Student: How does a binder grip a site where charged and polar side chains surround a greasy isoleucine on a loop? The target is a DUF3055 domain-containing protein from Halobacillus: MTLRPLLEDVTQNTSTRFVSFTAGSHRFELALMKADYFQNQTMVINLPKNRQALLDHENINKIGHLEHMFQLSAMEAEELRNYLPDLL

The starting binder is a nanobody: QVQLVESGGGLVQTGGSLRLSCAASGRLRSLTTDGWFRQAPGKEREFVSSIDENARDTFYANSVKGRFTISRDNAKNTVYLQMNSLKAEDTAVYYCAATVYDKNSPSKKGWRWYWGQGTQVTVSS

Predicted structure:
Amino acid sequence: MTLRPLLEDVTQNTSTRFVSFTAGSHRFELALMKADYFQNQTMVINLPKNRQALLDHENINKIGHLEHMFQLSAMEAEELRNYLPDLL
Amino acid sequence: QVQLVESGGGLVQTGGSLRLSCAASGRLRSLTTDGWFRQAPGKEREFVSSIDENARDTFYANSVKGRFTISRDNAKNTVYLQMNSLKAEDTAVYYCAATVYDKNSPSKKGWRWYWGQGTQVTVSS
């Protein structure tokens, strides 16, 4: 006996898409992970900033959400918001 | 179309208070979030605060947390930013913004962003 039972233990296949792009003077490097565990949302990882969030088409349009979750300037968030609808 | 009109800006001394208002008018389909941004001369626009009408969540930039309070009066379609303990670095043009979701188009194409014209806030010592 080495470990206590886990409260939840689920293994799933995931689909992860890696993209990089520039918008204005800003460079984005993202990992976008989909899994049934995340339901209709996408786990988006901002690789250079080591930040992540579960995103969908609704919450990317909540004012301040991208700025807060990814620690982005307003301009960076606006540029990211322009690309995300096609990636999610 | 949605029109946003800011008011309440002006000149105030360090440590003082101002209350900004953002009144929304025009054809409203579904207003989901409102927020404030600001831009000082020679700087990028920065996020200040937001309120999510559906979830009643509020967010604040770290630089204003504890000093600014966002609120909404749904009967007047007006969002307020109460700014207390003002500092010189709060000097900027303040813009309100709102997102509107067209419920007849529930895809990503149904989201629109609206911006006000801006109101000047100047904090002097």

Tutor: It has to cover the nonpolar surface while finding partners for the polar groups it takes out of water. Every structure and outcome we discuss is computed, and none is measured. Numbering runs sequentially along each chain, without an antibody scheme. Each mutant is built on and compared with the best nanobody so far, the reference.

Student: What do T32I and K108Y do to the starting design?

Tutor: Predicted binding is stronger, and this becomes the reference. In CDR3, Lys108 only rests against target His57. Tyr108 keeps that contact, reaches target Pro85 and hydrogen-bonds to Asp86, a good use of a ring tipped with a hydroxyl. CDR1 position 32 makes no consistent contact either way, so tyrosine is the likelier cause, though it is not isolated.

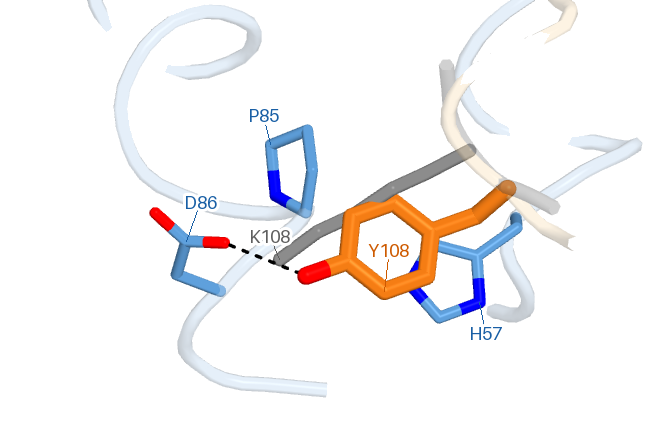
K108Y beside target His57, Pro85 and Asp86, with the old side chain gray, the new one orange and the target blue. Only one of the repeated predictions is pictured each time, with dashes for its possible hydrogen bonds; the description keeps to bonds found in a majority of the models.

Student: What about D34W with W113Q?

Tutor: Predicted binding is weaker. CDR3's Trp113 hydrogen-bonds to target Asn61 and lies against Asn61, Ile63 and Arg81; glutamine keeps only Ile63. CDR1 position 34 just grazes Ile63 in both designs. Binder Thr33 and Ser50 also lose their hydrogen bonds to Ile63's backbone, and new framework contacts apparently cannot compensate.

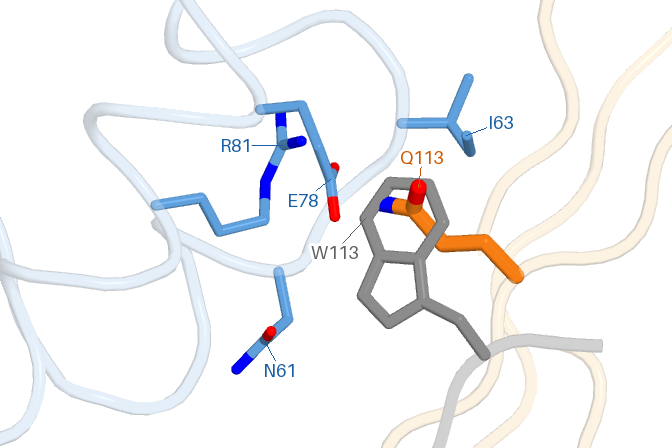
W113Q with target Asn61, Ile63, Glu78 and Arg81.

Student: And D34G, A97S, T99L and Y108R together?

Tutor: Predicted binding is far weaker, with no reliable placement of the nanobody. In CDR3, leucine lacks the hydroxyl that Thr99 can offer the backbone of target Asn61, and arginine replaces the ring beside target Pro85. Either could matter, but the four swaps cannot be separated.

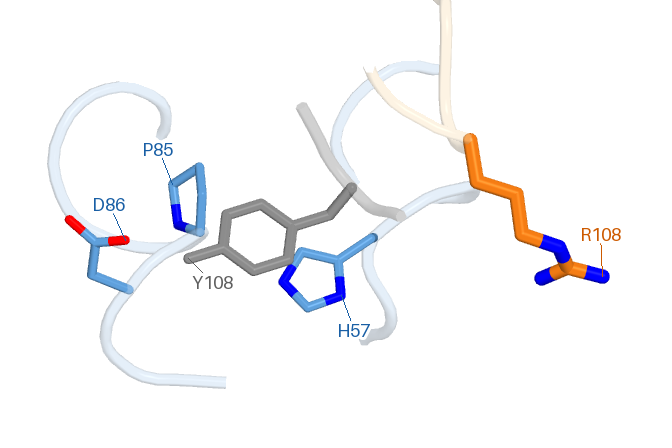
Y108R laid onto the reference pose, with target His57, Pro85 and Asp86.

Student: What does T33A do alone?

Tutor: It makes predicted binding far weaker. Thr33 in CDR1 sits against target Lys62 and Ile63 and hydrogen-bonds to Ile63's backbone, whereas alanine holds no lasting contact. The hydroxyl probably helps fasten this loop.

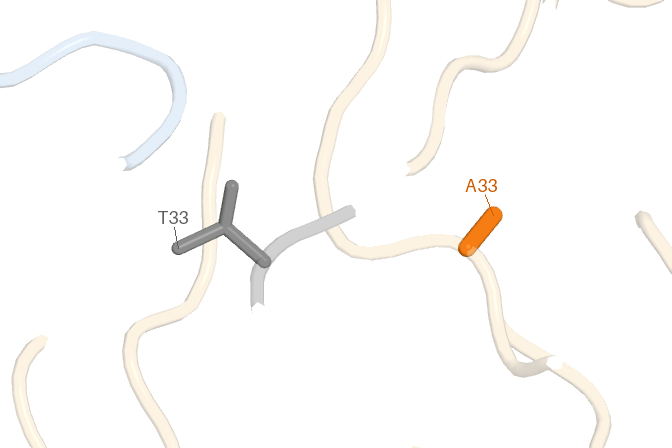
T33A, with the old binder laid onto the new pose and no target residue near enough to draw.

Student: How do A97G and Y108D fare?

Tutor: Predicted binding comes out weaker. CDR3 position 97 skims target Ile63 before and after, but Asp108 gives up all of tyrosine's contacts. Losing the ring and bringing a negative charge near target Asp86 is a plausible explanation.

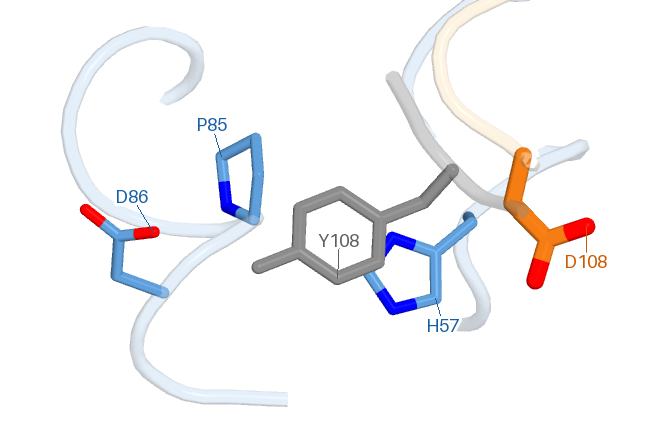
Y108D with target His57, Pro85 and Asp86.

Student: What happens with G35S?

Tutor: Predicted binding is far weaker, and no dependable complex emerges. Gly35 in CDR1 only brushes target Ile63, so lost contacts explain little. Glycine may leave room for that isoleucine, or allow a backbone shape that serine disfavors.

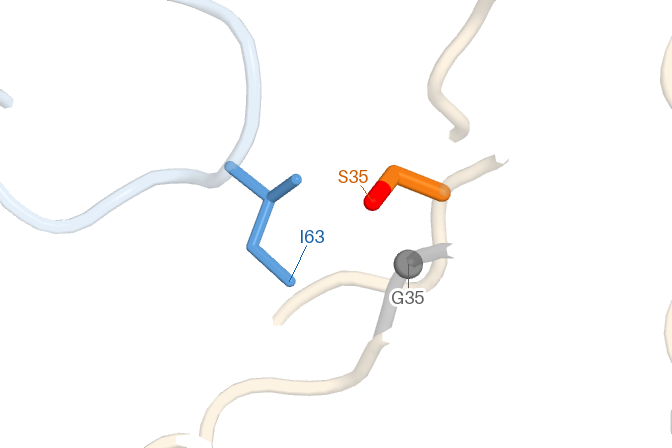
G35S beside target Ile63.

Student: And S50K?

Tutor: This mutant has far weaker predicted binding and an uncertain pose. CDR2's Ser50 touches target Ile63 and hydrogen-bonds to its backbone. Lysine is probably too long for that arrangement, and it brings positive charge near target Lys62.

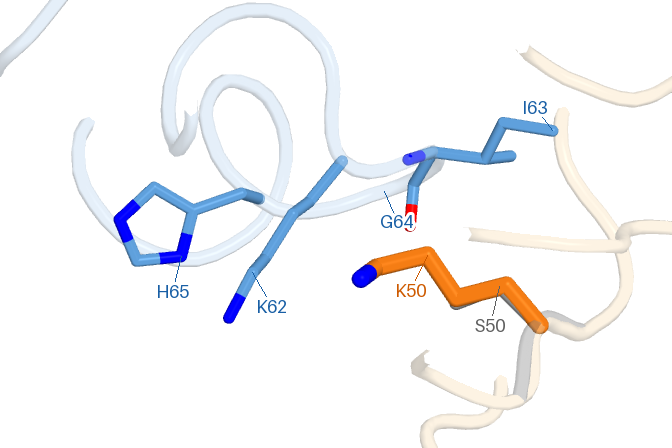
S50K laid onto the reference pose, with target Lys62, Ile63, Gly64 and His65.

Student: What does W111F do?

Tutor: Predicted binding is stronger, so the reference now carries Phe111. This CDR3 residue loses tryptophan's hydrogen bond to the backbone of target His57 but still covers His57, Glu58 and Asn61. Meanwhile binder Ile32 gains contact with target Glu58 and Lys62. The smaller ring may let CDR1 settle closer, outweighing the lost bond.

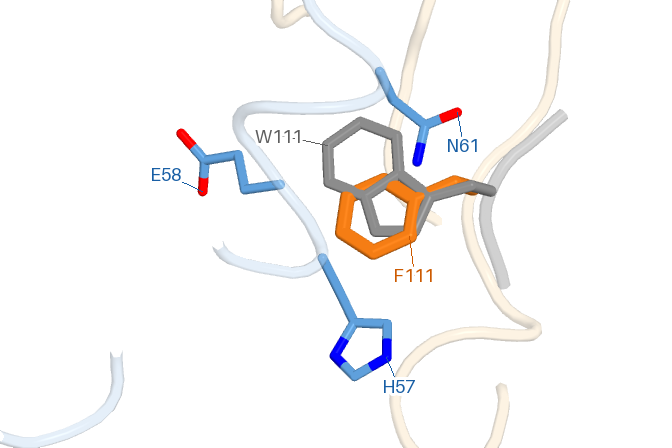
W111F with target His57, Glu58 and Asn61.

Student: How about S50I, D52L, T99S and F111Y?

Tutor: Together they give far weaker predicted binding, without a trustworthy pose. Ile50 is a suspect, since it replaces the hydroxyl bonded to target Ile63 with branched bulk. CDR2's Asp52 has no regular contact to lose, but neither that swap nor the two beside target Asn61 can be cleared.

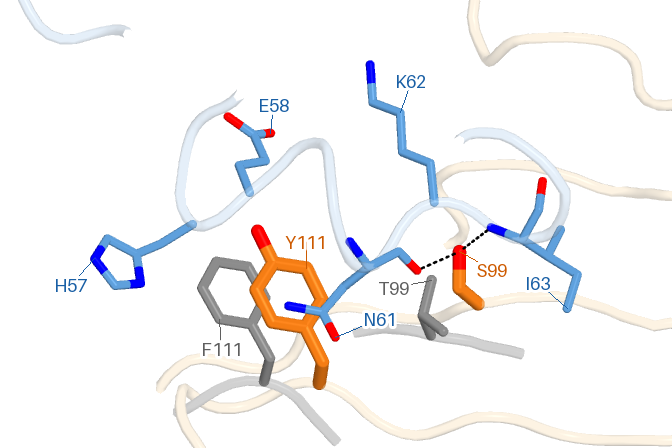
F111Y and T99S with target His57, Glu58, Asn61, Lys62 and Ile63.

Student: And D34E, D52E, T99N and F111T?

Tutor: Predicted binding is again far weaker, and the placement is unresolved. Thr111 offers much less surface than a ring to target His57, Glu58 and Asn61, and Asn99 may not reproduce threonine's bond to the target backbone. Both are guesses from the old contacts.

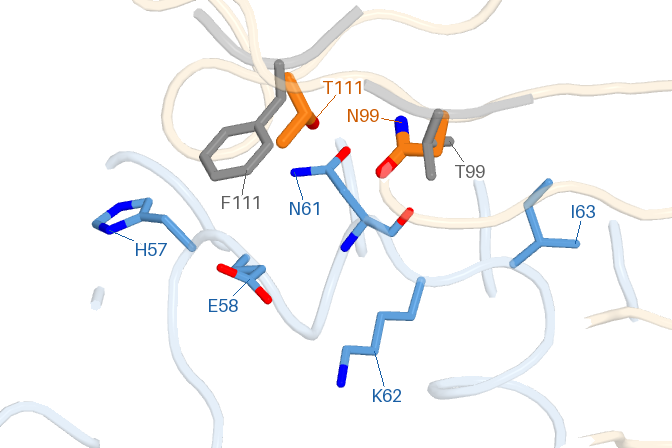
T99N and F111T laid onto the reference pose, with target His57, Glu58, Asn61, Lys62 and Ile63.

Student: What comes of T33S with T99S?

Tutor: Weaker predicted binding. Both serines keep their hydrogen bonds to the target backbone, but position 99 no longer presses against target Asn61. Binder Trp113 shifts its hydrogen bond to Asn61's backbone and Tyr108 leaves target His57, although Phe37 gains target Glu67. Thr99's methyl may help seat CDR3, but this pair cannot establish that.

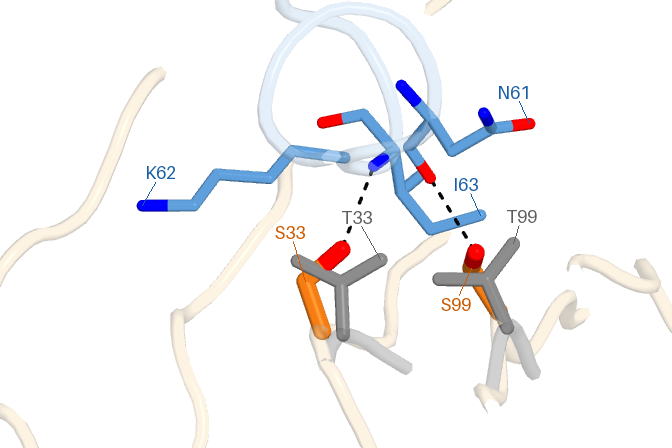
T33S and T99S with target Asn61, Lys62 and Ile63.

Student: What about I32T and Y108D?

Tutor: Predicted binding becomes far weaker. Thr32 loses isoleucine's hold on target Glu58 and Lys62, while Asp108 loses target Pro85 and Asp86 and scarcely reaches His57. Both mutants containing Asp108 fare worse, which suggests it suits this patch poorly, though each carries another swap.

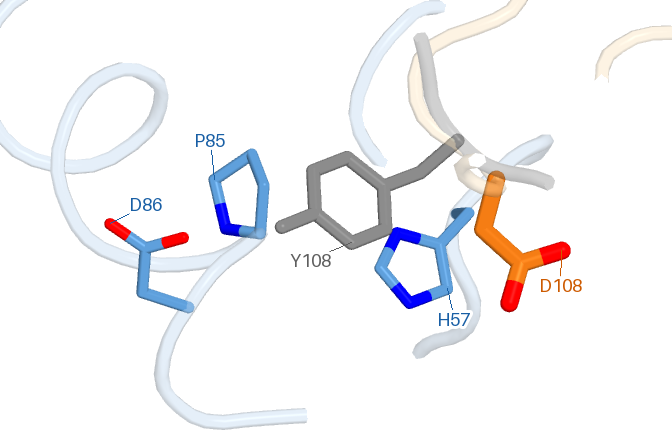
Y108D near target His57, Pro85 and Asp86.

Student: And D57E in the binder?

Tutor: Predicted binding is essentially unchanged, so the reference stays. CDR2's Asp57 has no stable target contact, and the longer glutamate only just reaches target Lys62, apparently too little to matter.

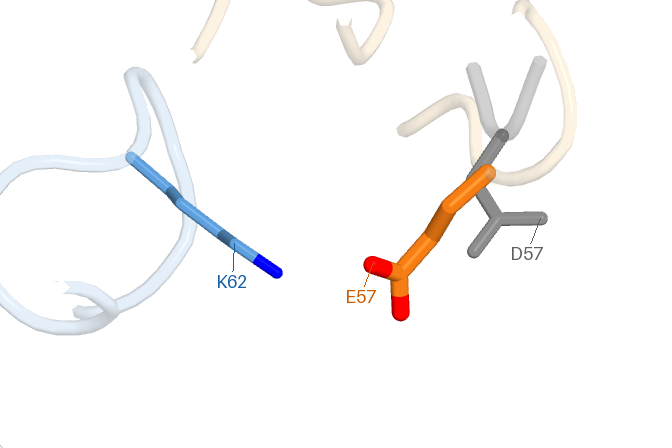
D57E beside target Lys62.

Student: What does G35S do on the present reference?

Tutor: Predicted binding is far weaker here too, with no credible pose to replace glycine's light touch on target Ile63. Getting this result with either ring at binder position 111 supports a need for glycine's size or flexibility.

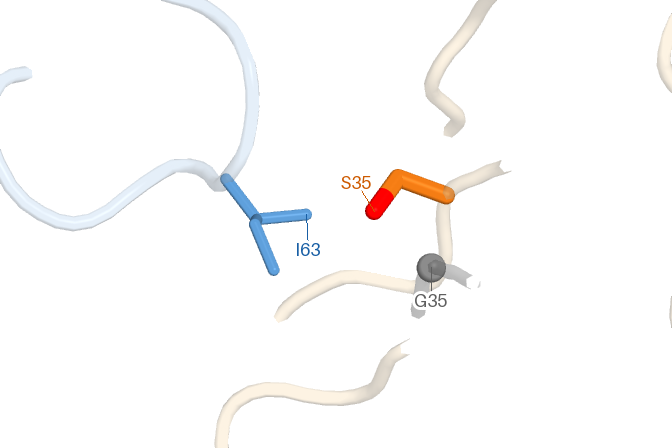
G35S with target Ile63.

Student: How do I32V, G35P, T99I and F111A fare?

Tutor: They leave predicted binding far weaker and the complex ill defined. Proline replaces the sensitive Gly35, Ile99 has no hydroxyl for target Asn61, Ala111 has no ring, and Val32 shortens the side chain facing target Glu58 and Lys62. Any of these might contribute.

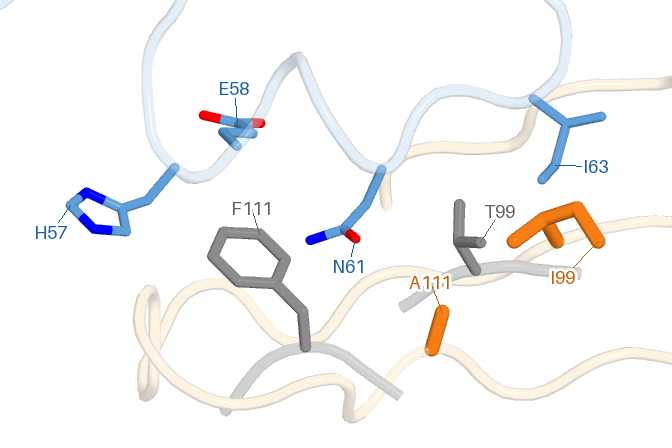
T99I and F111A with target His57, Glu58, Asn61 and Ile63.

Student: What about T33Y with F111R?

Tutor: The prediction is far weaker binding, with no settled pose. Tyrosine probably cannot put its hydroxyl where Thr33 meets the backbone of target Ile63. Arginine could in principle pair with target Glu58, but may fit that surface less well than phenylalanine.

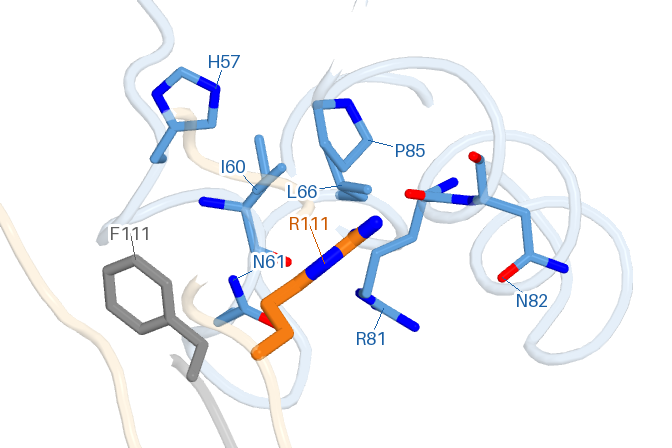
F111R laid onto the reference pose, with target residues including His57, Asn61, Arg81 and Pro85.

Student: And T33S, D34T, D57E and K109E?

Tutor: Predicted binding is stronger, and all four enter the reference. Binder Glu57 now forms a salt bridge with target Lys62, and Phe59 gains target His65. Ser33 preserves threonine's contacts, including the backbone hydrogen bond. Position 34 still only grazes target Ile63, and CDR3 position 109 has no persistent contact. The salt bridge may help, but D57E alone is neutral, so the gain seems to need at least one companion swap.

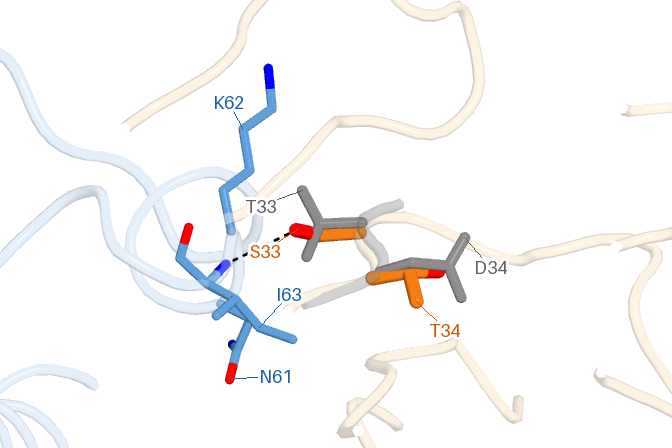
T33S and D34T with target Asn61, Lys62 and Ile63.

Student: Which design is best overall?

Tutor: That one, with far stronger predicted binding than the start and a confidently modelled interface. It carries T32I, T33S, D34T, D57E, K108Y, K109E and W111F: QVQLVESGGGLVQTGGSLRLSCAASGRLRSLISTGWFRQAPGKEREFVSSIDENARETFYANSVKGRFTISRDNAKNTVYLQMNSLKAEDTAVYYCAATVYDKNSPSYEGFRWYWGQGTQVTVSS

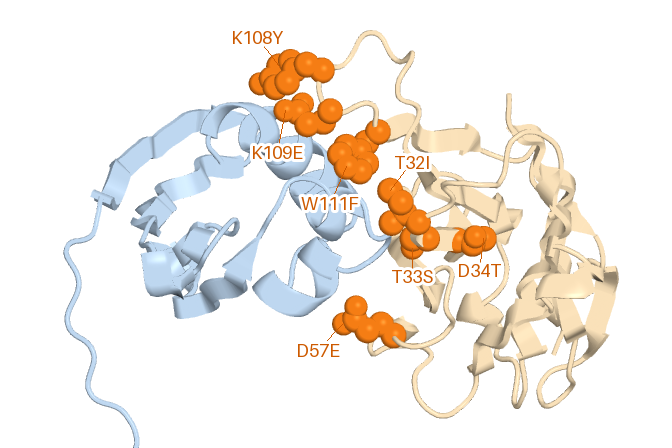
The final complex, with the target pale blue, the binder pale orange and the side chains that differ from the start as orange spheres.

Student: So what does this target want from a binder?

Tutor: The predictions favor surrounding target Ile63 while hydrogen-bonding to the backbone there and at Asn61. Binder Phe37, Phe47 and Trp113 supply the aromatic surface, though the two phenylalanines are never varied. Small hydroxyl side chains supply the bonds: serine or threonine at 33, serine at 50 and preferably threonine at 99. Position 35 is best left as glycine.

Around that core, they favor Phe111 over tryptophan against target His57, Glu58 and Asn61. The best design also has Tyr108 bonded to target Asp86, Ile32 against target Glu58 and Lys62, and Glu57 paired with that lysine, although each of these accompanies a gain only alongside other swaps.

They argue most directly against alanine at 33, serine at 35 and lysine at 50. Less directly, they disfavor bulky replacements for the small hydroxyl residues and the loss of a ring at 108, 111 or 113.